Side-chain swaps in a nanobody directed at a DUF4160 domain

The chemical problem at this site is to cover exposed hydrocarbon while accommodating the polar and acidic groups beside it. The target, a DUF4160 domain-containing protein from Alphaproteobacteria, presents a helix, a neighbouring strand and a short loop, and the binder is a nanobody (VHH). All structures and effects described here are computed, with each predicted complex assessed at its interface, and none is measured.

Target sequence: MPTVLTIRNIRVAIYTNDHPPPHVHALKGNQAEARFKLNCPEGPVELWDHEGFRLSELNEISAAITDHLGDICRKWREIHG

Starting binder sequence: QVQLVESGGGLVQAGDSLRLSCAASGRTDSIKEMAWFRQAPGKEREFVAAIFWDGGDTYYADSVRGRFTISKDNAKNTVNLRMNSLKSEDTAIYYCAALDFILLLEEQIKRNAAYWGQGTQVTVSS

Co-folded model of the target and the binder:
Amino acid sequence: MPTVLTIRNIRVAIYTNDHPPPHVHALKGNQAEARFKLNCPEGPVELWDHEGFRLSELNEISAAITDHLGDICRKWREIHG
Amino acid sequence: QVQLVESGGGLVQAGDSLRLSCAASGRTDSIKEMAWFRQAPGKEREFVAAIFWDGGDTYYADSVRGRFTISKDNAKNTVNLRMNSLKSEDTAIYYCAALDFILLLEEQIKRNAAYWGQGTQVTVSS
């Protein structure tokens, strides 16, 4: 599962055995997980579901995905496309 | 369609409190997030506060944190904004917005809100 971003102890990854629509998983160890819908190529990045993250962390993750959205969408297409 | 109607605006003095309400009607079962924005003369519309319709998580612009409280009543399909310790800088038209998905970034909420109210004027005199 390719990592596309790391934010301190939070890893954002594309799962290779996933399916459309384009989305990523955010993981903080075994303590928290969230899924974000990318809406490639332009966004907006949507929160799909989450458990264990603080709202401030979700905002930070969403901003980071948004800042790199073009690269992440291209990587999704390379893996699934 | 969803219609949003704001109420509760008015003229108040600095330091006063005011409560805004936004009533949603129509096909409201799709609403996932509601937000307040405001627009002062000559400025762009800016984020004030948002609430997730399920779960009730809230977040605020830094300029209003600690003074304003967003809340909801799902049975009445309303969202409220309680504004305490009002300042002249809070003078603006306040708009209610609704989204049928959850966004976490203020500019994305502004750009992608599906529904807007007509606004209610809040004027804070010094």

Numbering is sequential along each chain and follows no antibody scheme. In the starting model, the binder's CDR3 loop makes most of the contacts. Its F101, I102 and L103 lie along the target's strand at E46 and L47, its L104 and L105 meet the helix from L58 to T66, and its L103, Q108 and N112 touch the target's loop residue P44. From CDR2, F52 and Y59 rest on the target's L55. Every swap is made in the binder, on the running best, which is initially the starting design.

With I102V/L105T, the binder's predicted hold on the target loosens sharply. Beforehand, I102 lies against the target's L47 and shares a backbone hydrogen bond with it, while L105 covers S62, A63 and T66 on the helix. The variant has no reliable pose. Both swaps remove hydrocarbon, which may weaken the packing, but their effects cannot be separated.

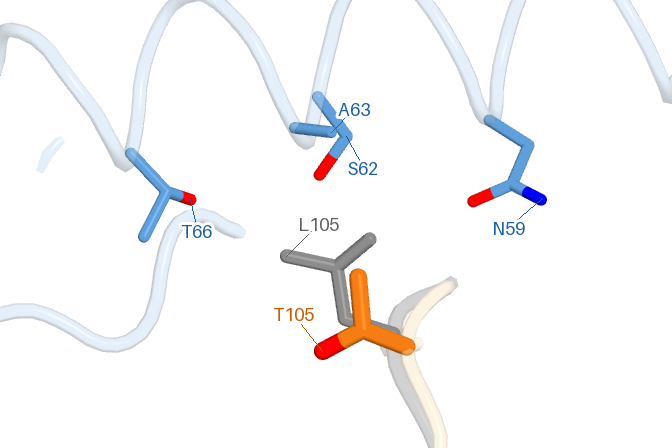
L105T beside the target's N59, S62, A63 and T66, with the old side chain in gray, the new one in orange and target residues in blue. Each close-up shows one of several predicted models, with close polar atoms joined by dashes; some don't hold up in repeat predictions, and the text doesn't count them.

For predicted binding, L104Y/Q108F is very harmful. The binder's L104 sits among the target's L47, L58, N59 and S62, where strand meets helix, and Q108 touches P44. With aromatic rings at both positions, the complex cannot be modelled with confidence. Crowding is a possible cause at either one.

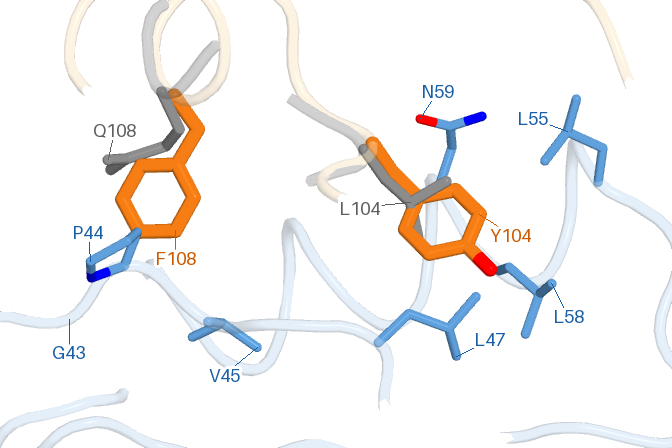
L104Y/Q108F laid onto the earlier pose, near the target's P44, L47, L58 and N59.

Adding L104D to the binder should make binding much weaker. No dependable pose remains, and this time a single swap is responsible. Aspartate puts a charge where leucine meets the target's L47 and L58, so the likely cost is lost hydrophobic packing together with a carboxylate stripped of water.

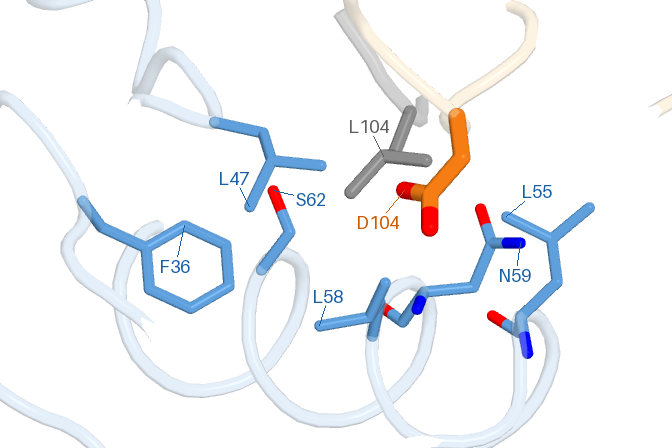
L104D overlaid on the earlier pose, among the target's F36, L47, L58, N59 and S62.

The model suggests that F101W/L103V leaves affinity far lower than before. The binder's F101 rests on the target's E46, and L103 spans P44 and E46. Tryptophan adds bulk, while valine shortens the side chain and branches next to the backbone. Either could disturb the fit along the strand, and the variant's placement is too uncertain to show which.

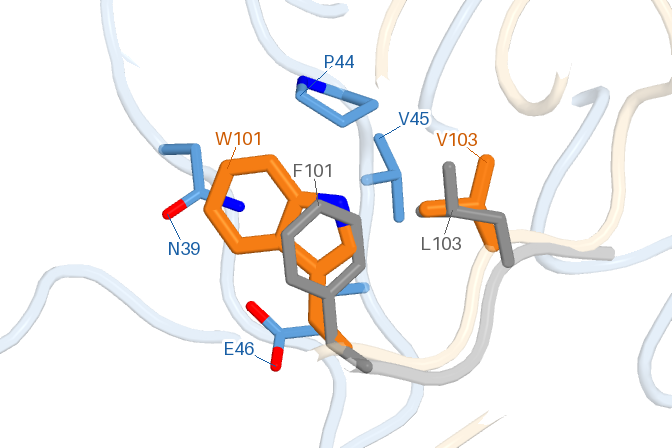
F101W/L103V with the target's P44, V45 and E46.

L104H/Q108L appears, in the prediction, to impair binding severely. A polar ring replaces the leucine facing the target's L47 and L58, and a hydrocarbon replaces the amide beside P44. No trustworthy pose results. The histidine is a reasonable suspect given the aspartate result, although Q108L may contribute. The starting design remains the running best.

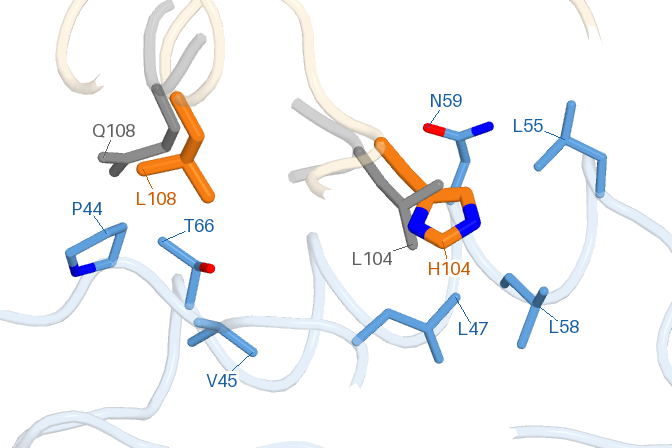
L104H/Q108L set onto the earlier pose, beside the target's P44, L47, L58 and N59.

I102L on the binder sends predicted binding far above the running best. Like isoleucine, leucine lies against the target's L47 and makes the backbone-to-backbone hydrogen bond with it, so the contacts do not explain the gain. The two residues are isomers, and moving the branch one carbon outward may let the side chain settle better against L47. I102L is carried forward.

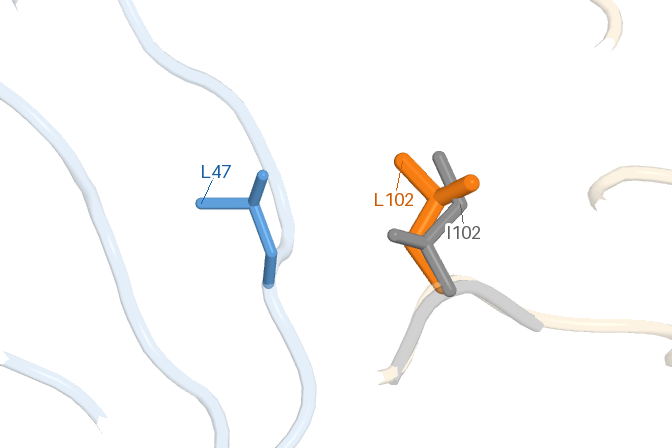
I102L next to the target's L47.

With F101I/Q108E, the modelled hold on the target tightens. Isoleucine touches the target's E46 as phenylalanine did, and glutamate touches P44 as glutamine did. Unchanged partners leave the source of the gain unclear, but the result suggests that position 101 does not need a ring and that position 108 accepts a negative charge. Both swaps join the running best.

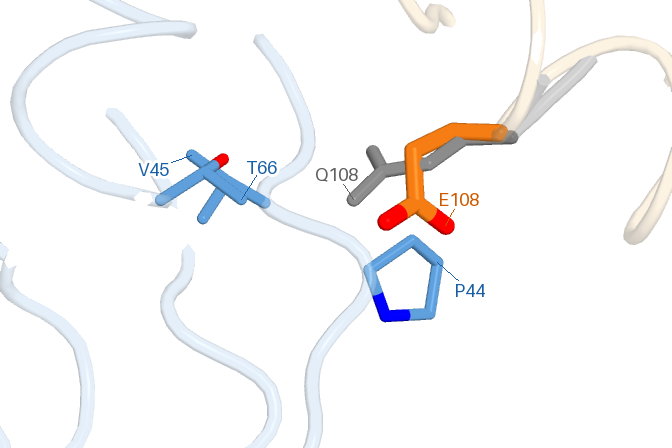
Q108E near the target's P44, V45 and T66.

For binding to the target, L103R/L104V is predicted to be highly detrimental. In the running best, L103 covers the target's P44 and E46, and L104 now has a backbone hydrogen bond to N59 alongside its packing. The variant yields no credible pose. Arginine could in principle pair with E46, but any such benefit seems insufficient to offset replacing both leucines.

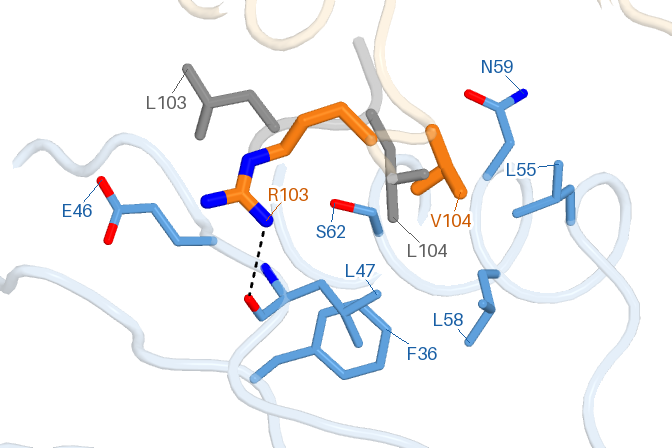
L103R/L104V with the target's E46, L47, L58, N59 and S62.

Adding D57S/I101F is expected to make binding much weaker. The binder's D57, in CDR2, lies against the target's L55, which the shorter serine only grazes. The restored phenylalanine at 101 reaches P44 as well as E46, so wider contact at one position does not guarantee a better design. The loss could arise from either swap.

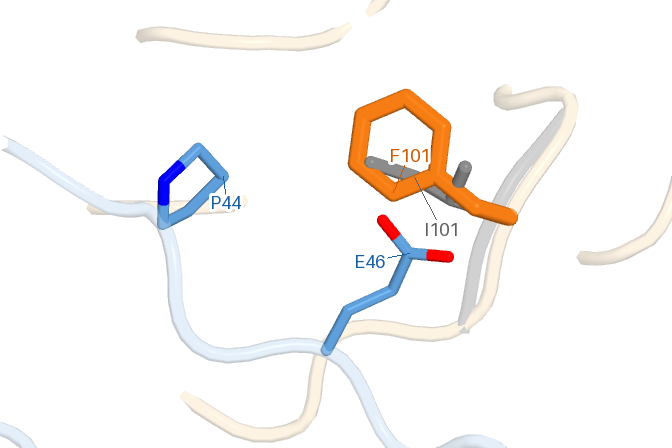
I101F beside the target's P44 and E46.

The model suggests that L104V alone leaves affinity lower than before. Valine keeps the backbone hydrogen bond and the packing with the target's N59 but no longer reaches L47, L58 or S62. Its neighbours also change partners: the binder's L102 loses its packing on L47, and L105 gives up T66 while gaining N59. Valine is apparently too short to fill the space between strand and helix. The drop is milder than with L103R/L104V, which implicates the arginine in that pair.

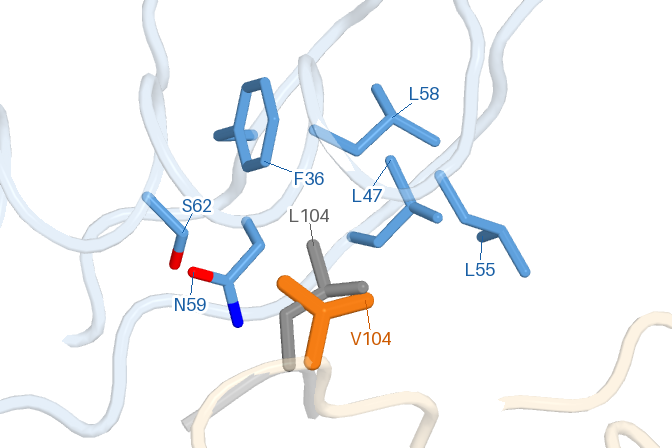
L104V among the target's F36, L47, L58, N59 and S62.

L105G/E108F appears to impair computed binding greatly. Glycine removes the side chain covering the target's S62, A63 and T66 and makes the loop more flexible, while phenylalanine replaces the acid beside P44 with a bulky ring. The binder can no longer be placed reliably, and neither swap can be singled out.

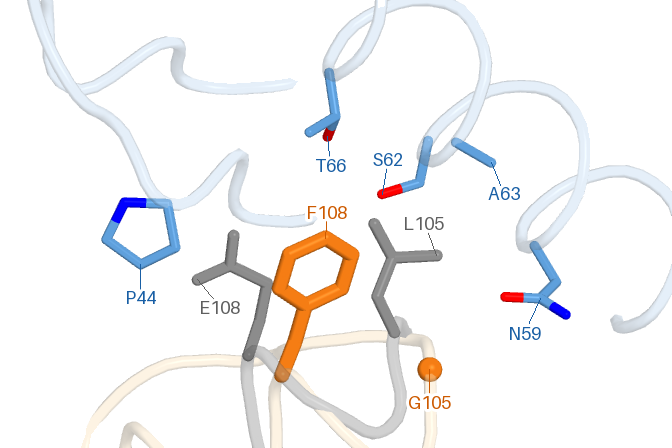
L105G/E108F with the target's P44, S62, A63 and T66.

I101K/E108D on the binder puts predicted binding above the running best. Lysine stays against the target's E46, and aspartate stays against P44. A positive side chain beside a glutamate is chemically favorable and may contribute, although the modelled contact is packing, with no salt bridge identified. The shorter acid could equally be responsible. Both swaps are carried forward.

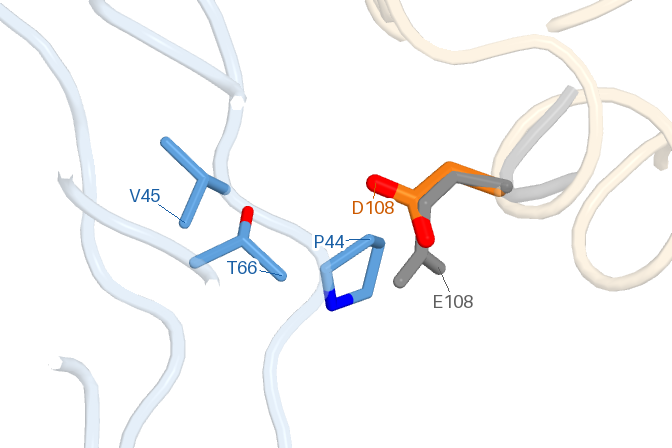
E108D near the target's P44, V45 and T66.

With D108Y/N112Y, the predicted hold loosens greatly. Both original residues touch the target's P44. The tyrosines keep that contact, and Y108 extends to V45 and T66, so lost contacts are not the explanation. Aromatic rings often stack well on proline, but here the small polar pair may better suit a partly exposed edge of the interface.

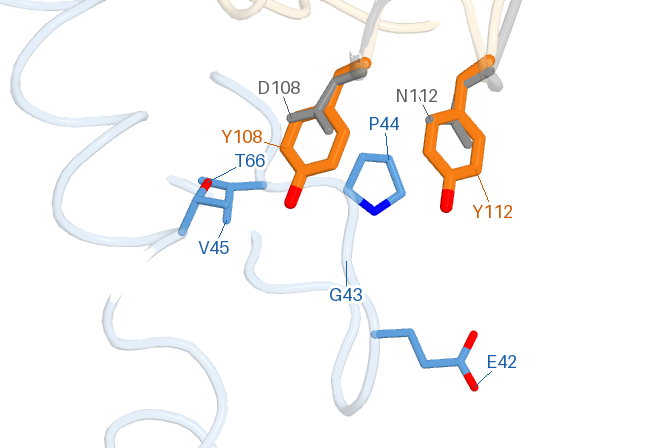
D108Y/N112Y beside the target's P44, V45 and T66.

For modelled binding, L102H/L105S is strongly unfavorable. Histidine preserves both the backbone hydrogen bond and the packing with the target's L47. Serine, however, makes no consistent contact with the target, where leucine covered S62, A63 and T66. The uncovered helix is the more visible defect, though a polar ring against L47 may also carry a cost.

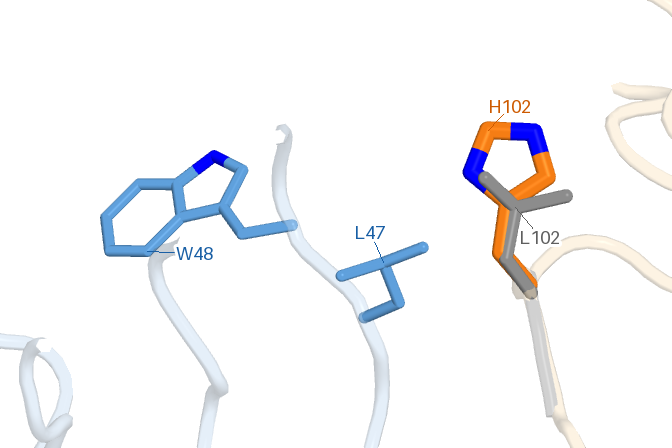
L102H next to the target's L47 and W48.

Adding K101H/L103S should weaken binding considerably. Histidine is shorter than lysine and mostly uncharged at neutral pH, making it a less natural partner for the target's E46. Serine offers little of the hydrocarbon that L103 lays across P44 and E46. The predicted pose becomes unreliable, and both changes are plausible causes.

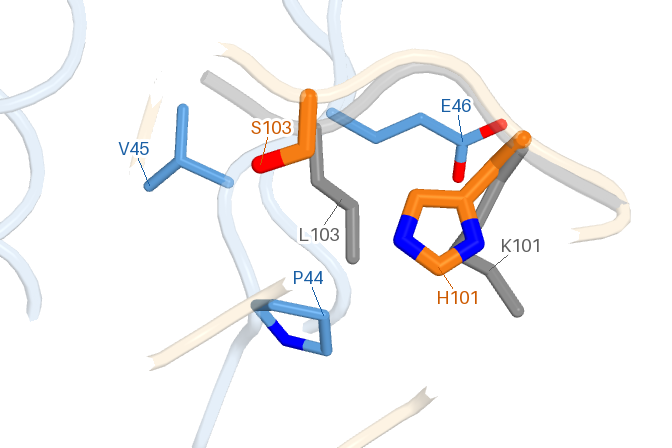
K101H/L103S superimposed on the earlier pose, with the target's P44, V45 and E46.

The model suggests that F52G/L102Y leaves affinity below that of the running best. The binder's F52 lies against the target's L47 and L55, and glycine keeps no lasting contact. Tyrosine at 102 retains the backbone hydrogen bond and the packing with L47. The decline is moderate despite the loss of a whole ring, suggesting some tolerance at these positions, though the two effects are not separated.

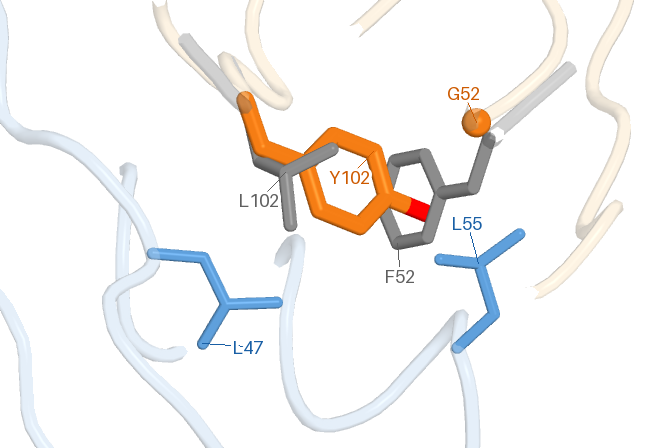
F52G/L102Y with the target's L47 and L55.

D57Y/D108L appears to impair predicted binding heavily. Tyrosine at 57 contacts the target's H50 in place of L55, while leucine at 108 still touches P44. Elsewhere, the binder's F52 loses L55 and its L105 loses T66. These changes suggest that the binder shifts against both ends of the helix contact, but do not reveal which swap moves it.

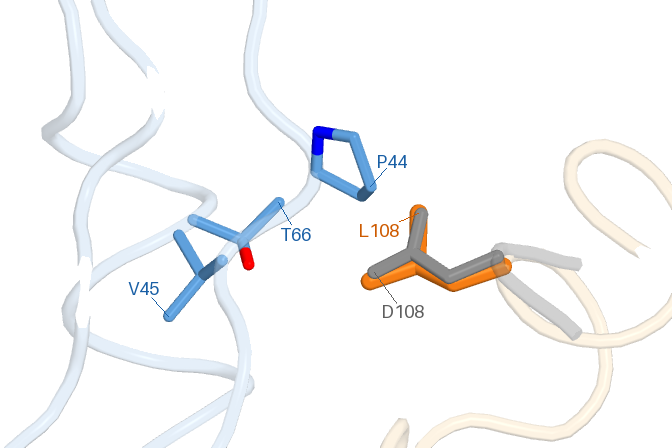
D108L near the target's P44, V45 and T66.

L103D on the binder takes predicted binding far below the running best. This single swap is enough to leave the complex without a convincing pose. Aspartate removes the hydrophobic cover over the target's P44 and brings a negative charge close to E46, so both lost packing and repulsion are likely to matter.

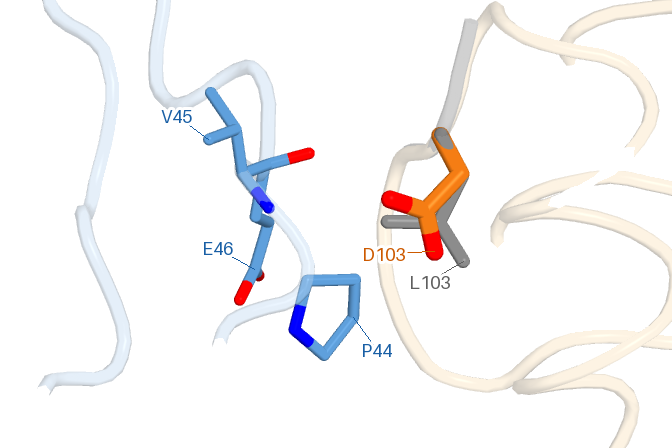
L103D laid onto the earlier pose, beside the target's P44, V45 and E46.

With L103F/N112D, the computed hold on the target loosens markedly. Phenylalanine keeps position 103 hydrophobic but puts a broad, rigid ring at the target's P44 and E46, and aspartate adds a charge where N112 touches P44. No secure pose emerges. Position 103 may need leucine's shape as well as its hydrophobicity, although the accompanying swap leaves this uncertain.

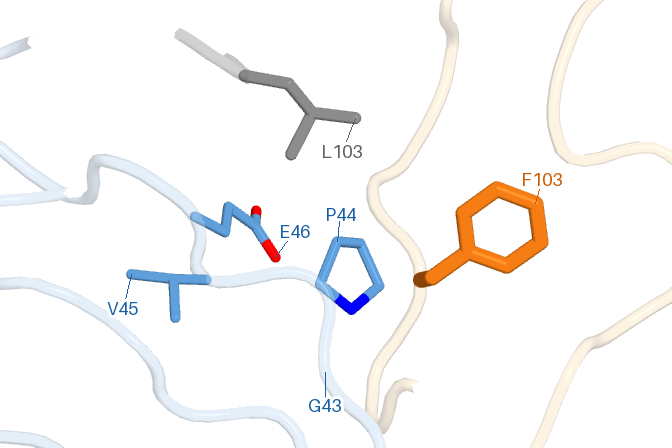
L103F overlaid on the earlier pose, with the target's G43, P44, V45 and E46.

The best design overall is the one reached with I101K/E108D, which differs from the start by F101K/I102L/Q108D. Its interface is modelled with confidence, and its predicted binding is far better than that of the starting design.

Final binder sequence: QVQLVESGGGLVQAGDSLRLSCAASGRTDSIKEMAWFRQAPGKEREFVAAIFWDGGDTYYADSVRGRFTISKDNAKNTVNLRMNSLKSEDTAIYYCAALDKLLLLEEDIKRNAAYWGQGTQVTVSS

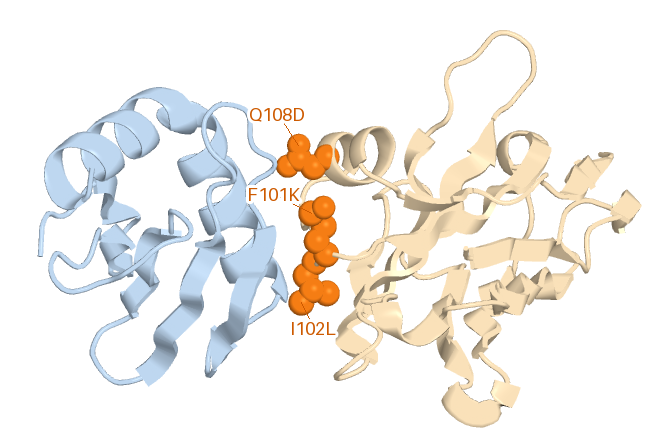
The whole final complex, with the target in pale blue, the binder in pale orange and the side chains that differ from the start as orange spheres.

Against this target, the predictions favor a run of leucines at binder positions 102 to 105. L102 lies against the target's L47 and pairs with its backbone, and is the only swap credited with a gain on its own. L103 covers P44 and E46. L104 reaches L47, L55, L58, N59 and S62, with a backbone hydrogen bond to N59, and L105 continues along the helix over S62, A63 and T66. The evidence is firmest at 103 and 104, where single swaps lower predicted binding. Position 105 is changed only in pairs, always to something smaller and always unfavorably.

Around this core, the predictions favor lysine at binder position 101 beside the target's E46 and a small acid at 108 beside P44, with their benefit established only jointly. They also support keeping N112 at P44 and the CDR2 residues F52, D57 and Y59 around the target's L55, although Y59 is never varied. The changes to avoid are an acid at 103 or 104, a shortened side chain at 104 and, on the evidence of paired swaps, small residues at 105 and aromatic or bulky hydrophobic residues at 108.